# Side-chain changes in a minibinder for a pyridoxamine 5'-phosphate oxidase domain protein

The target was the pyridoxamine 5'-phosphate oxidase putative domain-containing protein from the Terrabacteria group.

Target sequence: MLEKSTTLTKGLLEIMPDPQPVTIVSVEGNPAHVVNTWSDSVQVIDDQTFLIPAAGMRSIEADVQKKSSPLTIAFGSKKFAGTDGMGRGYHVHATGEFLASGEYFDQMKANFPWLREVLVVHVTDVEQKI

Starting minibinder: SRAFRRMFEQILAALRREARRYGADEAALQALVAELRAAAEAELRDPDADIEELLESLYYKVRSFFYENIPGSQGKKGFKAWNEAMKEILENN

The two are predicted to dock like this:
Amino acid sequence: MLEKSTTLTKGLLEIMPDPQPVTIVSVEGNPAHVVNTWSDSVQVIDDQTFLIPAAGMRSIEADVQKKSSPLTIAFGSKKFAGTDGMGRGYHVHATGEFLASGEYFDQMKANFPWLREVLVVHVTDVEQKI
Amino acid sequence: SRAFRRMFEQILAALRREARRYGADEAALQALVAELRAAAEAELRDPDADIEELLESLYYKVRSFFYENIPGSQGKKGFKAWNEAMKEILENN
């Protein structure tokens, strides 16, 4: 049974510490804007909020700031069972904001000295895809 | 810039110091340092180079080095020690 929720699900939270690529997509671009991070660099704040450390990500920053563009964020790990064998994957639909200062920024800067901004992700829904 | 190159060499010096302190293989360490220096020089030839992305890339390569070349908790300790040095170097430059 594939999970679908308006909050971060237990199954997604289980795979986040695994250091797998995370893909972030904004459809404002042509071609769409795509940037990447690592799953284990994500910091969960609550069941609808997590933080991503940004060095670049300037294309999706512009989309979010100028157009309030929604984001699709893909997580996955072959180390966890999905609905049909090994491999579990999610699409997170969200809005975001980029912060260059404040409590979230300071928390992330402590672990990521290269931090330019923190991307605060506000989850709209979570869909398990495999 | 010349100031960035000096800062970058401080980051590499800290890498050598902490990797050696935690028992990393010397040949593997020298190969990583050479790779990081070459990558930085290539990026710095571009006047529009994104310094934060360069440092991010270096950060994850150093993490992989410590986790893969130094067993168990010592690799993680070495990486954390280096990361603290990187923070201090960036704050002072």
């Amino acid at each position: 049974m594939l999970e679908k929720s308006t909050t971060l699900t237990k199954g997604l939270l289980e795979i986040m510490p695994d250091p797998q690529p995370v893909t972030i997509v904004s459809v404002e671009g042509n071609p769409a804007h795509v940037v990447n991070t690592w799953s284990d660099s994500v910091q969960v704040i609550d069941d609808q909020t997590f933080l991503i450390p940004a060095a670049g990500m300037r294309s999706i920053e512009a989309d979010v700031q100028k157009k309030s563009s929604p984001l699709t964020i893909a997580f996955g790990s072959k180390k966890f069972a999905g609905t049909d064998g090994m491999g579990r994957g999610y699409h997170v639909h969200a809005t975001g904001e980029f912060l260059a200062s404040g409590e979230y920024f300071d928390q992330m800067k402590a672990n990521f000295p290269w931090l330019r901004e923190v991307l605060v992700v506000h989850v709209t829904d979570v869909e398990q895809k495999i | 810039s010349r100031a960035f190159r000096r800062m970058f060499e401080q980051i590499l010096a800290a890498l050598r110091r902490e990797a050696r302190r935690y028992g990393a293989d010397e040949a593997a360490l020298q190969a990583l340092v050479a790779e990081l220096r070459a990558a930085a020089e290539a990026e710095l030839r571009d006047p529009d180079a994104d310094i934060e992305e360069l440092l991010e890339s270096l950060y994850y390569k150093v993490r992989s080095f410590f986790y893969e070349n130094i067993p168990g908790s010592q690799g993680k300790k070495g990486f954390k020690a280096w990361n603290e040095a990187m923070k201090e170097i960036l704050e002072n430059n």

All structures and binding effects described here came from calculation, with no experimental measurement.

## Glu52→Tyr

In the starting design, Glu52 on binder helix 3 lay against the target's Ala55 and Arg116 and formed a salt bridge with Arg58. With tyrosine there, the variant was predicted to bind better and became the baseline.

Tyr52 gave up the salt bridge, kept the other contacts and reached the target's Leu115. Covering this patch with a ring was probably worth more than the charge pair.

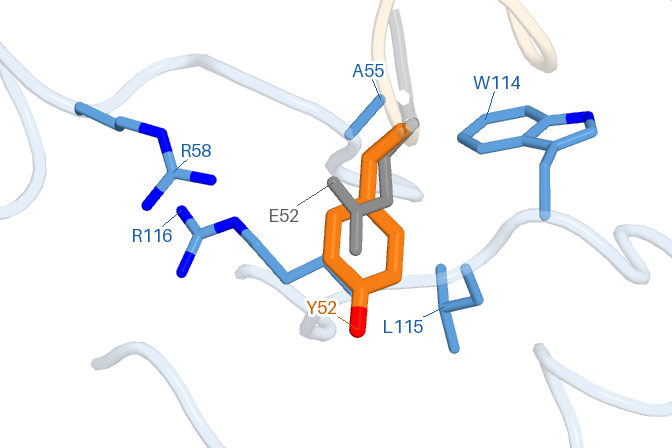
Glu52→Tyr, with the old side chain in gray, the new one in orange, and target residues including Ala55, Arg58, Leu115 and Arg116 in blue. Only one of the repeated predictions is pictured each time, with dashes for its possible hydrogen bonds; the discussion ignores those that don't recur across predictions.

## Tyr52→Leu, Arg63→Tyr and Asn83→His

This variant replaced the new tyrosine along with Arg63, which paired with the target's Asp40, and Asn83 on helix 4, which hydrogen-bonded to the target's Asn111 backbone and touched Pro113.

Computed binding fell sharply, and no reliable bound structure emerged. Losing the polar links may have mattered, but their effect could not be separated from that of losing the ring.

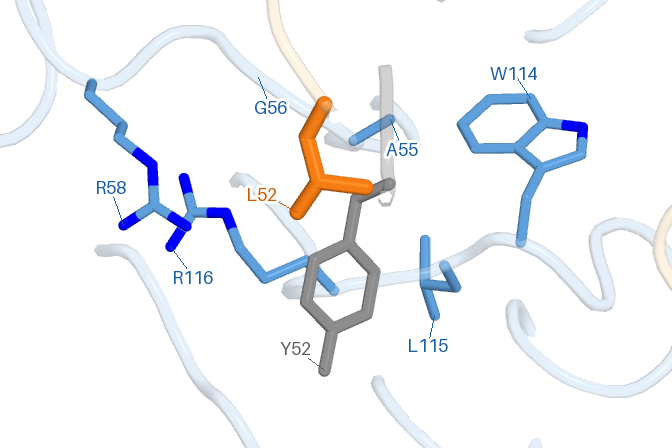
Tyr52→Leu beside the target's Ala55, Leu115 and Arg116.

## Glu53→Thr, Glu56→Gln and Leu90→Lys

On helix 3, Glu53 rested against the target's Ala55 and Gly56, and Glu56 against its Ala55 and Trp114. Leu90, on helix 4, met the target's Pro113.

The calculation strongly disfavored changing them together and could not place the binder with confidence. Possibly lysine made a poor neighbor for the nonpolar proline, or the lost negative charges had been useful.

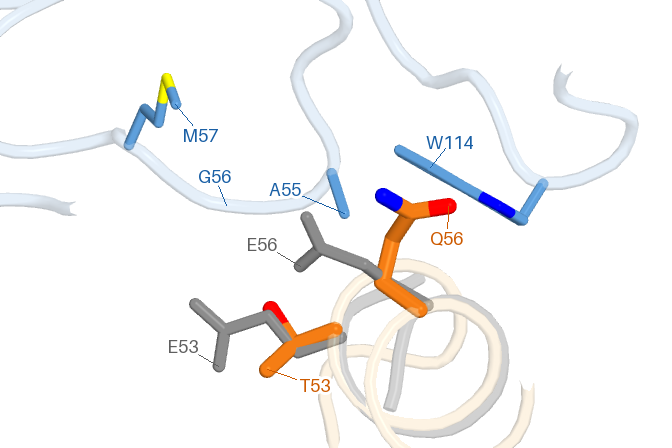
Glu56→Gln and Glu53→Thr, overlaid on the baseline pose near the target's Ala55, Gly56 and Trp114.

## Asp50→Ser and Glu53→Asn

Both changes swapped an acid for a smaller, neutral residue. Asp50, in a binder loop, had formed a salt bridge with the target's Arg58, while Glu53 had touched its Ala55 and Gly56.

The variant was predicted to bind far worse. Its position on the target was uncertain, but removing negative charge near Arg58 was a plausible cause.

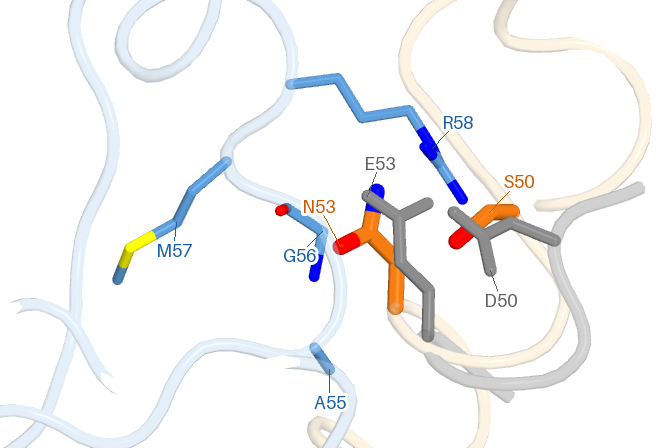
Glu53→Asn and Asp50→Ser with the target's Ala55, Gly56 and Arg58.

## Lys87→Phe

Lys87 on helix 4 leaned against the target's Pro113. Phenylalanine left computed binding about the same, so the baseline kept lysine.

The ring still met Pro113 and also reached the target's Lys109 and Ala110. That broader contact brought no clear benefit.

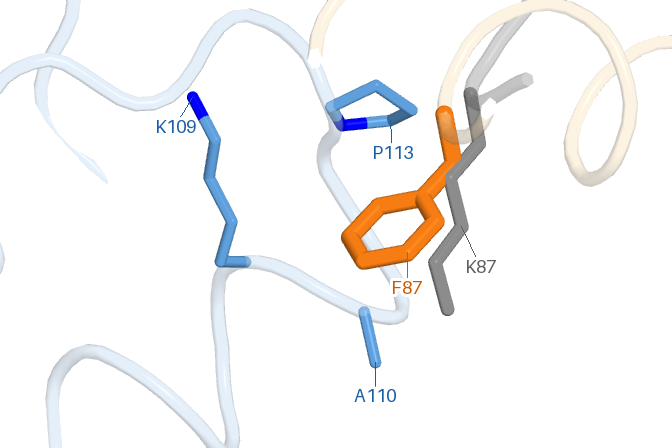
Lys87→Phe next to the target's Lys109, Ala110 and Pro113.

## Tyr52→Trp, Arg63→Asn and Met86→Tyr

Here the binder's ring on the target's Ala55, Leu115 and Arg116 grew larger, and the arginine paired with the target's Asp40 became short and neutral. Met86 on helix 4 had only grazed the target's Pro113 and Trp114.

The modelled interaction got much weaker. Trp52 and the binder's Leu55 both gained contact with Trp114, and Tyr86 settled against Pro113, but Asn63 had no lasting partner. The missing salt bridge was a likely contributor, although the bulkier rings could also have hurt.

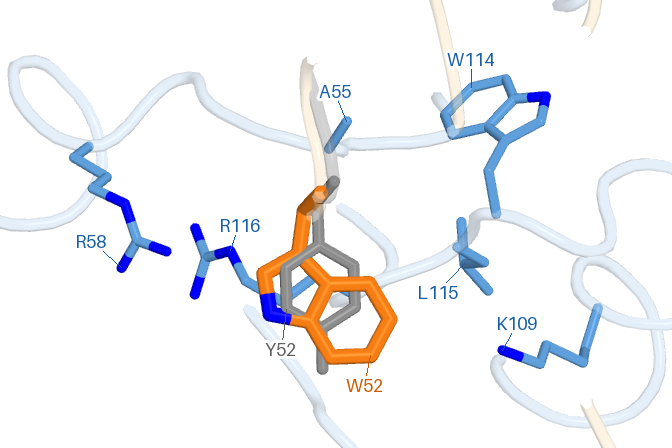
Tyr52→Trp among the target's Ala55, Trp114, Leu115 and Arg116.

## Tyr59→His, Asn83→Lys and Lys87→Val

These binder positions all faced one stretch of the target. Tyr59 on helix 3 covered Phe112, Pro113 and Trp114. Both it and Asn83 hydrogen-bonded to the target's Asn111 backbone, while Asn83 and Lys87 touched Pro113.

The combination was computed to be highly unfavorable. His59 stayed against Phe112 and hydrogen-bonded to Trp114, which the binder's Leu55 now touched too. Lys83 bonded to Asn111, and Val87 met Pro113. Positions 59 and 83 had both let go of that proline, however, which may explain the drop.

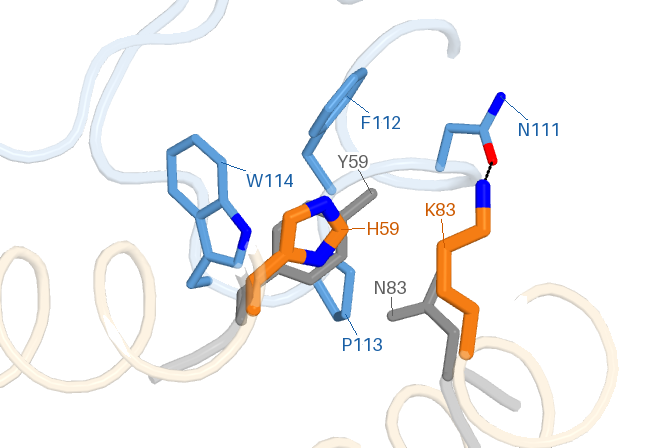
Tyr59→His and Asn83→Lys along the target's Asn111, Phe112, Pro113 and Trp114.

## Asp50→Glu and Leu55→Glu

One change lengthened the binder acid paired with the target's Arg58. The other put a charge in place of Leu55 on helix 3, which lightly brushed the target's Trp114.

Computed binding went down steeply, leaving no trustworthy pose to inspect. A carboxylate may have been poorly suited to a spot beside a largely nonpolar ring.

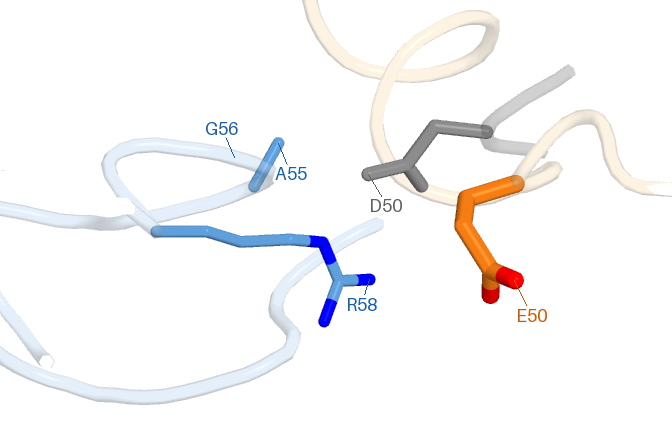
Asp50→Glu, overlaid on the baseline pose near the target's Ala55, Gly56 and Arg58.

## Leu54→Phe and Tyr59→Trp

Leu54 on helix 3 had no regular contact with the target. Tyr59 lay across the target's Phe112, Pro113 and Trp114 and bonded to its Asn111 backbone. The calculation favored this pair of changes, and both joined Tyr52 in the baseline.

Trp59 lost the hydrogen bond but covered the same loop residues, while Phe54 stayed out of the interface. The larger indole probably suited this nonpolar surface, though neither change was tested alone.

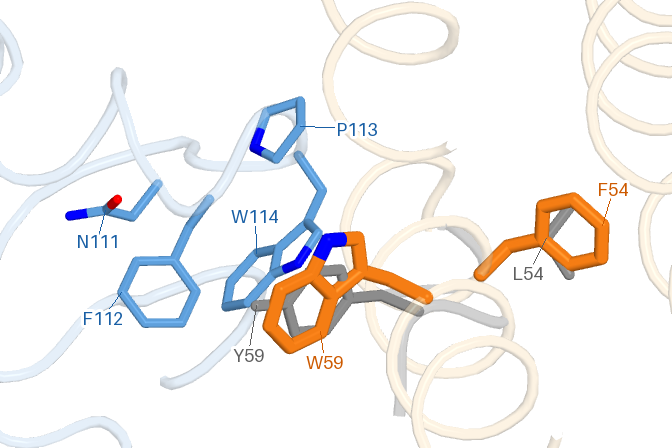
Tyr59→Trp and Leu54→Phe with the target's Asn111, Phe112, Pro113 and Trp114.

## Asp50→Glu, Tyr52→Asp and Glu56→Lys

In the baseline, Asp50 paired with the target's Arg58, Tyr52 covered its Ala55, Leu115 and Arg116, and Glu56 touched its Ala55 and Trp114. The variant was predicted to bind worse.

Glu50 and Lys56 preserved the old contacts, and the binder's Glu53 gained a hydrogen bond to the target's Gly56 backbone. Asp52 reached only Ala55, making the lost ring the most visible suspect, though the charge reversal at position 56 may have contributed.

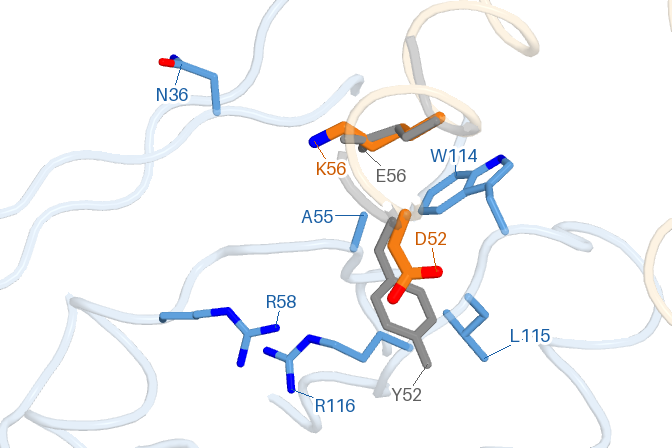
Tyr52→Asp and Glu56→Lys near the target's Ala55, Trp114, Leu115 and Arg116.

## Glu56→Phe

This single change put an aromatic ring where the binder's Glu56 met the target's Ala55 and Trp114. The modelled interaction became far weaker.

Phe56 kept those neighbors and added the target's Trp38, but the binder's Tyr60 lost contact with Trp114. The new ring may have crowded one that was already well placed.

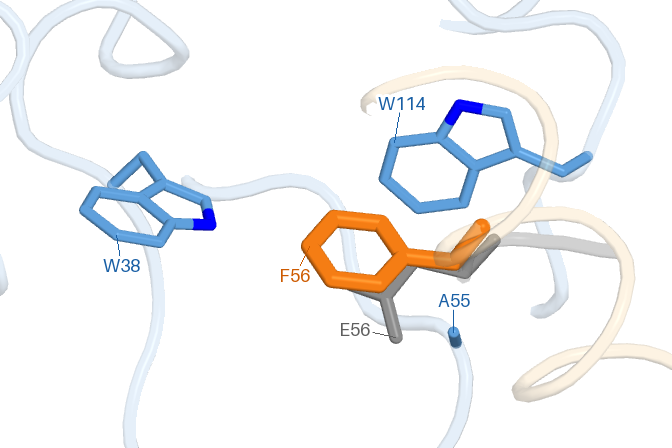
Glu56→Phe beside the target's Trp38, Ala55 and Trp114.

## Glu43→Phe

Glu43 sat on binder helix 2, without a consistent target partner. The phenylalanine variant was predicted to bind about equally well and was not carried forward.

Phe43 did not engage the target either, which probably explains why such different chemistry mattered so little.

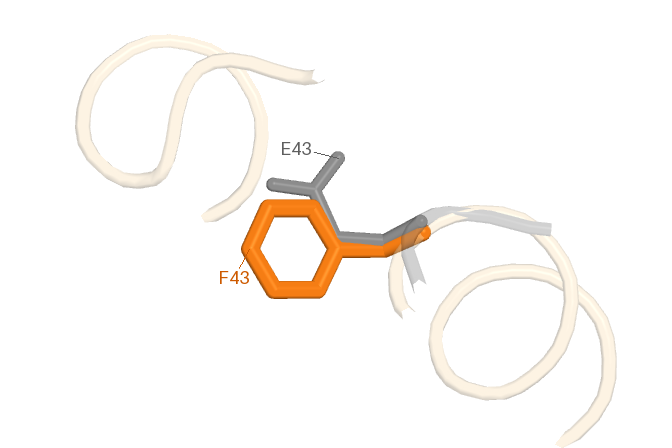
Glu43→Phe, with no target residue close enough to draw.

## Leu55→Val

In the current baseline, the binder's Leu55 rested against the target's Trp114. Shortening it to valine was strongly disfavored by the calculation.

Val55 still touched Trp114, while the binder's Glu53 slipped off the target's Ala55. These small shifts hardly explained so large an effect. Valine's shorter reach and lower preference for helices were possible causes.

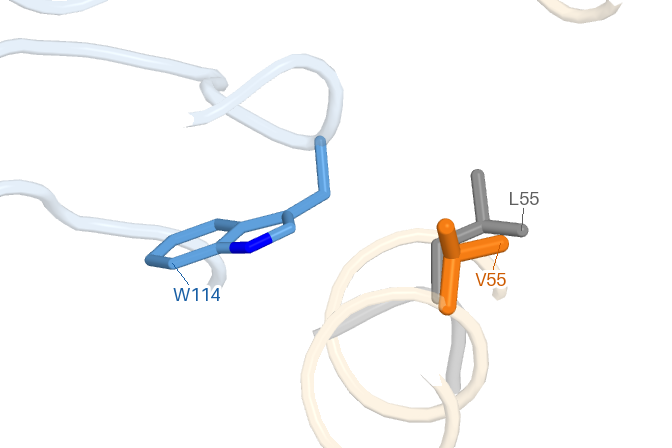
Leu55→Val next to the target's Trp114.

## Tyr52→Glu, Leu55→Val and Met86→Phe

This variant restored the starting glutamate where Tyr52 covered the target's Ala55, Leu115 and Arg116. It also replaced Leu55, against the target's Trp114, and Met86, by now against its Pro113. Computed binding dropped a long way.

Glu52 formed salt bridges with the target's Arg58 and Arg116, and Phe86 stayed on Pro113, but Val55 only skimmed Trp114. The binder's Glu53 left the target's Ala55, and Asn83 lost its bond to the target's Asn111. Since valine alone had been costly, it could account for much of the loss.

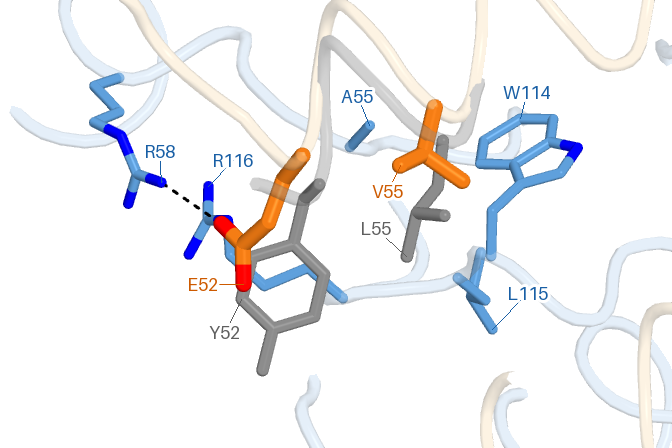
Tyr52→Glu and Leu55→Val with the target's Arg58, Trp114 and Arg116.

## Tyr52→Lys, Lys87→Glu and Leu90→Ala

Tyr52 lay on the target's Ala55, Leu115 and Arg116, while the binder's Lys87 and Leu90 both touched the target's Pro113. Replacing them together was computed to be very unfavorable, and the binding arrangement remained unresolved.

Lys52 might have been repelled by the nearby target arginines, and alanine would have offered the proline less surface than leucine.

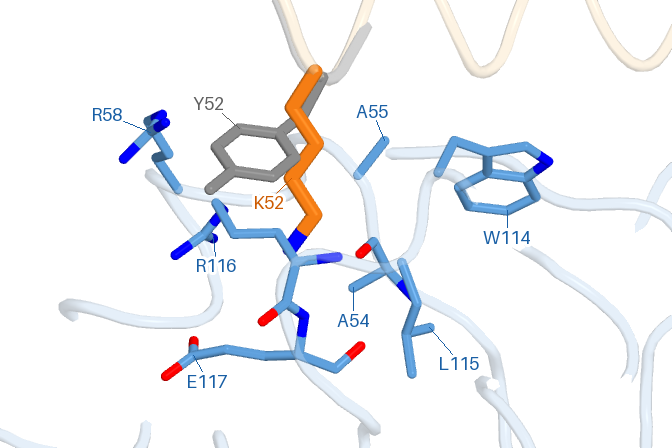
Tyr52→Lys, overlaid on the baseline pose near the target's Ala55, Arg58, Leu115 and Arg116.

## Ala40→Gly, Glu43→His and Tyr67→Arg

The binder's Ala40 and Glu43 on helix 2, and Tyr67 on helix 3, all lacked a persistent target contact. With these changes the modelled interaction got stronger, and the variant became the baseline.

Arg67 formed a salt bridge with the target's Asp40, joining the binder's Arg63. Gly40 and His43 remained off the interface, so the added charge pair was the likeliest reason, although no variant isolated it.

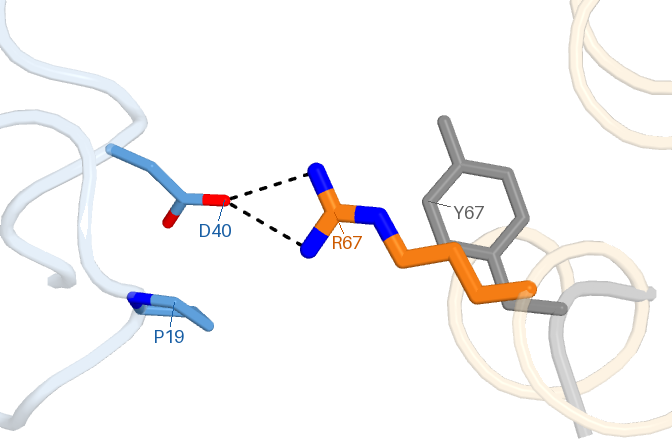
Tyr67→Arg with the target's Pro19 and Asp40.

## Asp50→Gln and Leu55→Met

Asp50 still paired with the target's Arg58, while Leu55 made only glancing contact with the target's Trp114 in this baseline. The variant was predicted to bind much worse and yielded no dependable complex.

Neutral glutamine could not have preserved the salt bridge, which may have been the problem, though the more flexible methionine could have shared the blame.

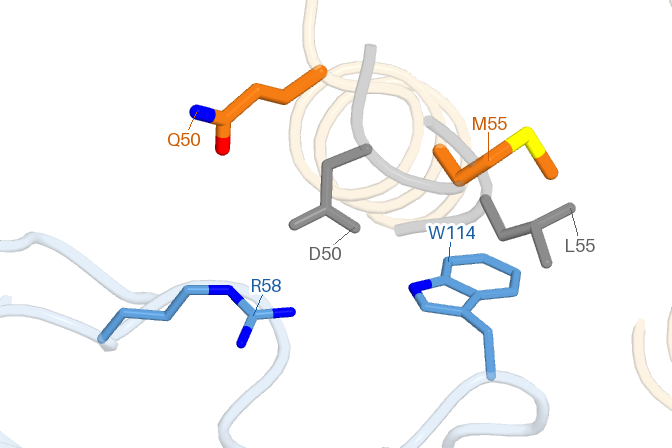
Leu55→Met and Asp50→Gln near the target's Arg58 and Trp114.

## The resulting design

The best design carried Ala40→Gly, Glu43→His, Glu52→Tyr, Leu54→Phe, Tyr59→Trp and Tyr67→Arg. It was predicted to bind far better than the start, with a confidently modelled interface.

Final sequence: SRAFRRMFEQILAALRREARRYGADEAALQALVAELRAAGEAHLRDPDADIYEFLESLWYKVRSFFRENIPGSQGKKGFKAWNEAMKEILENN

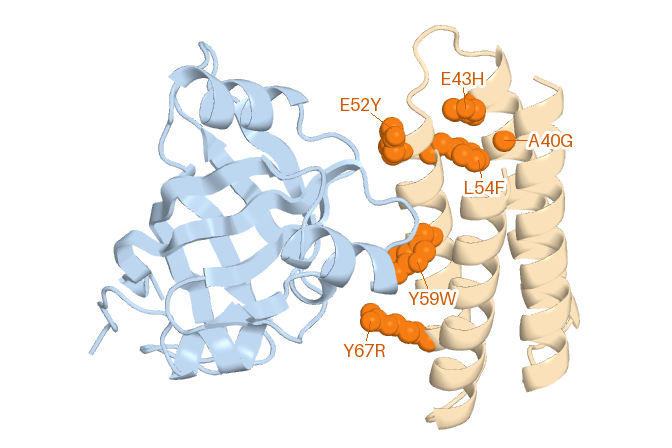
The final complex, with the target in pale blue, the binder in pale orange, and side chains that differ from the start as orange spheres.

## What this target wants from a binder

The predictions favored aromatic side chains at particular places on binder helix 3. Tyr52 covered the target's Ala55, Leu115 and Arg116, and Trp59, introduced alongside Phe54, covered its Phe112, Pro113 and Trp114. Tyr60, never varied, touched the target's Trp38 and Trp114 and hydrogen-bonded to Ser41. From helix 4, Asn83, Met86, Lys87 and Leu90 gathered around the target's Pro113, with Asn83 also bonding to its Asn111 backbone.

Around this packing, the predictions favored complementary charges: an acid at binder position 50 for the target's Arg58, and arginines at 63 and 67 for its Asp40.

They argued against valine in place of the binder's Leu55 and phenylalanine in place of Glu56, each costly alone. Combined changes also suggested avoiding neutral residues at 50 or 63, and tyrosine was preferred over every charged residue tried at 52. Extra contacts did not reliably raise computed binding, especially when existing ones were lost along the way.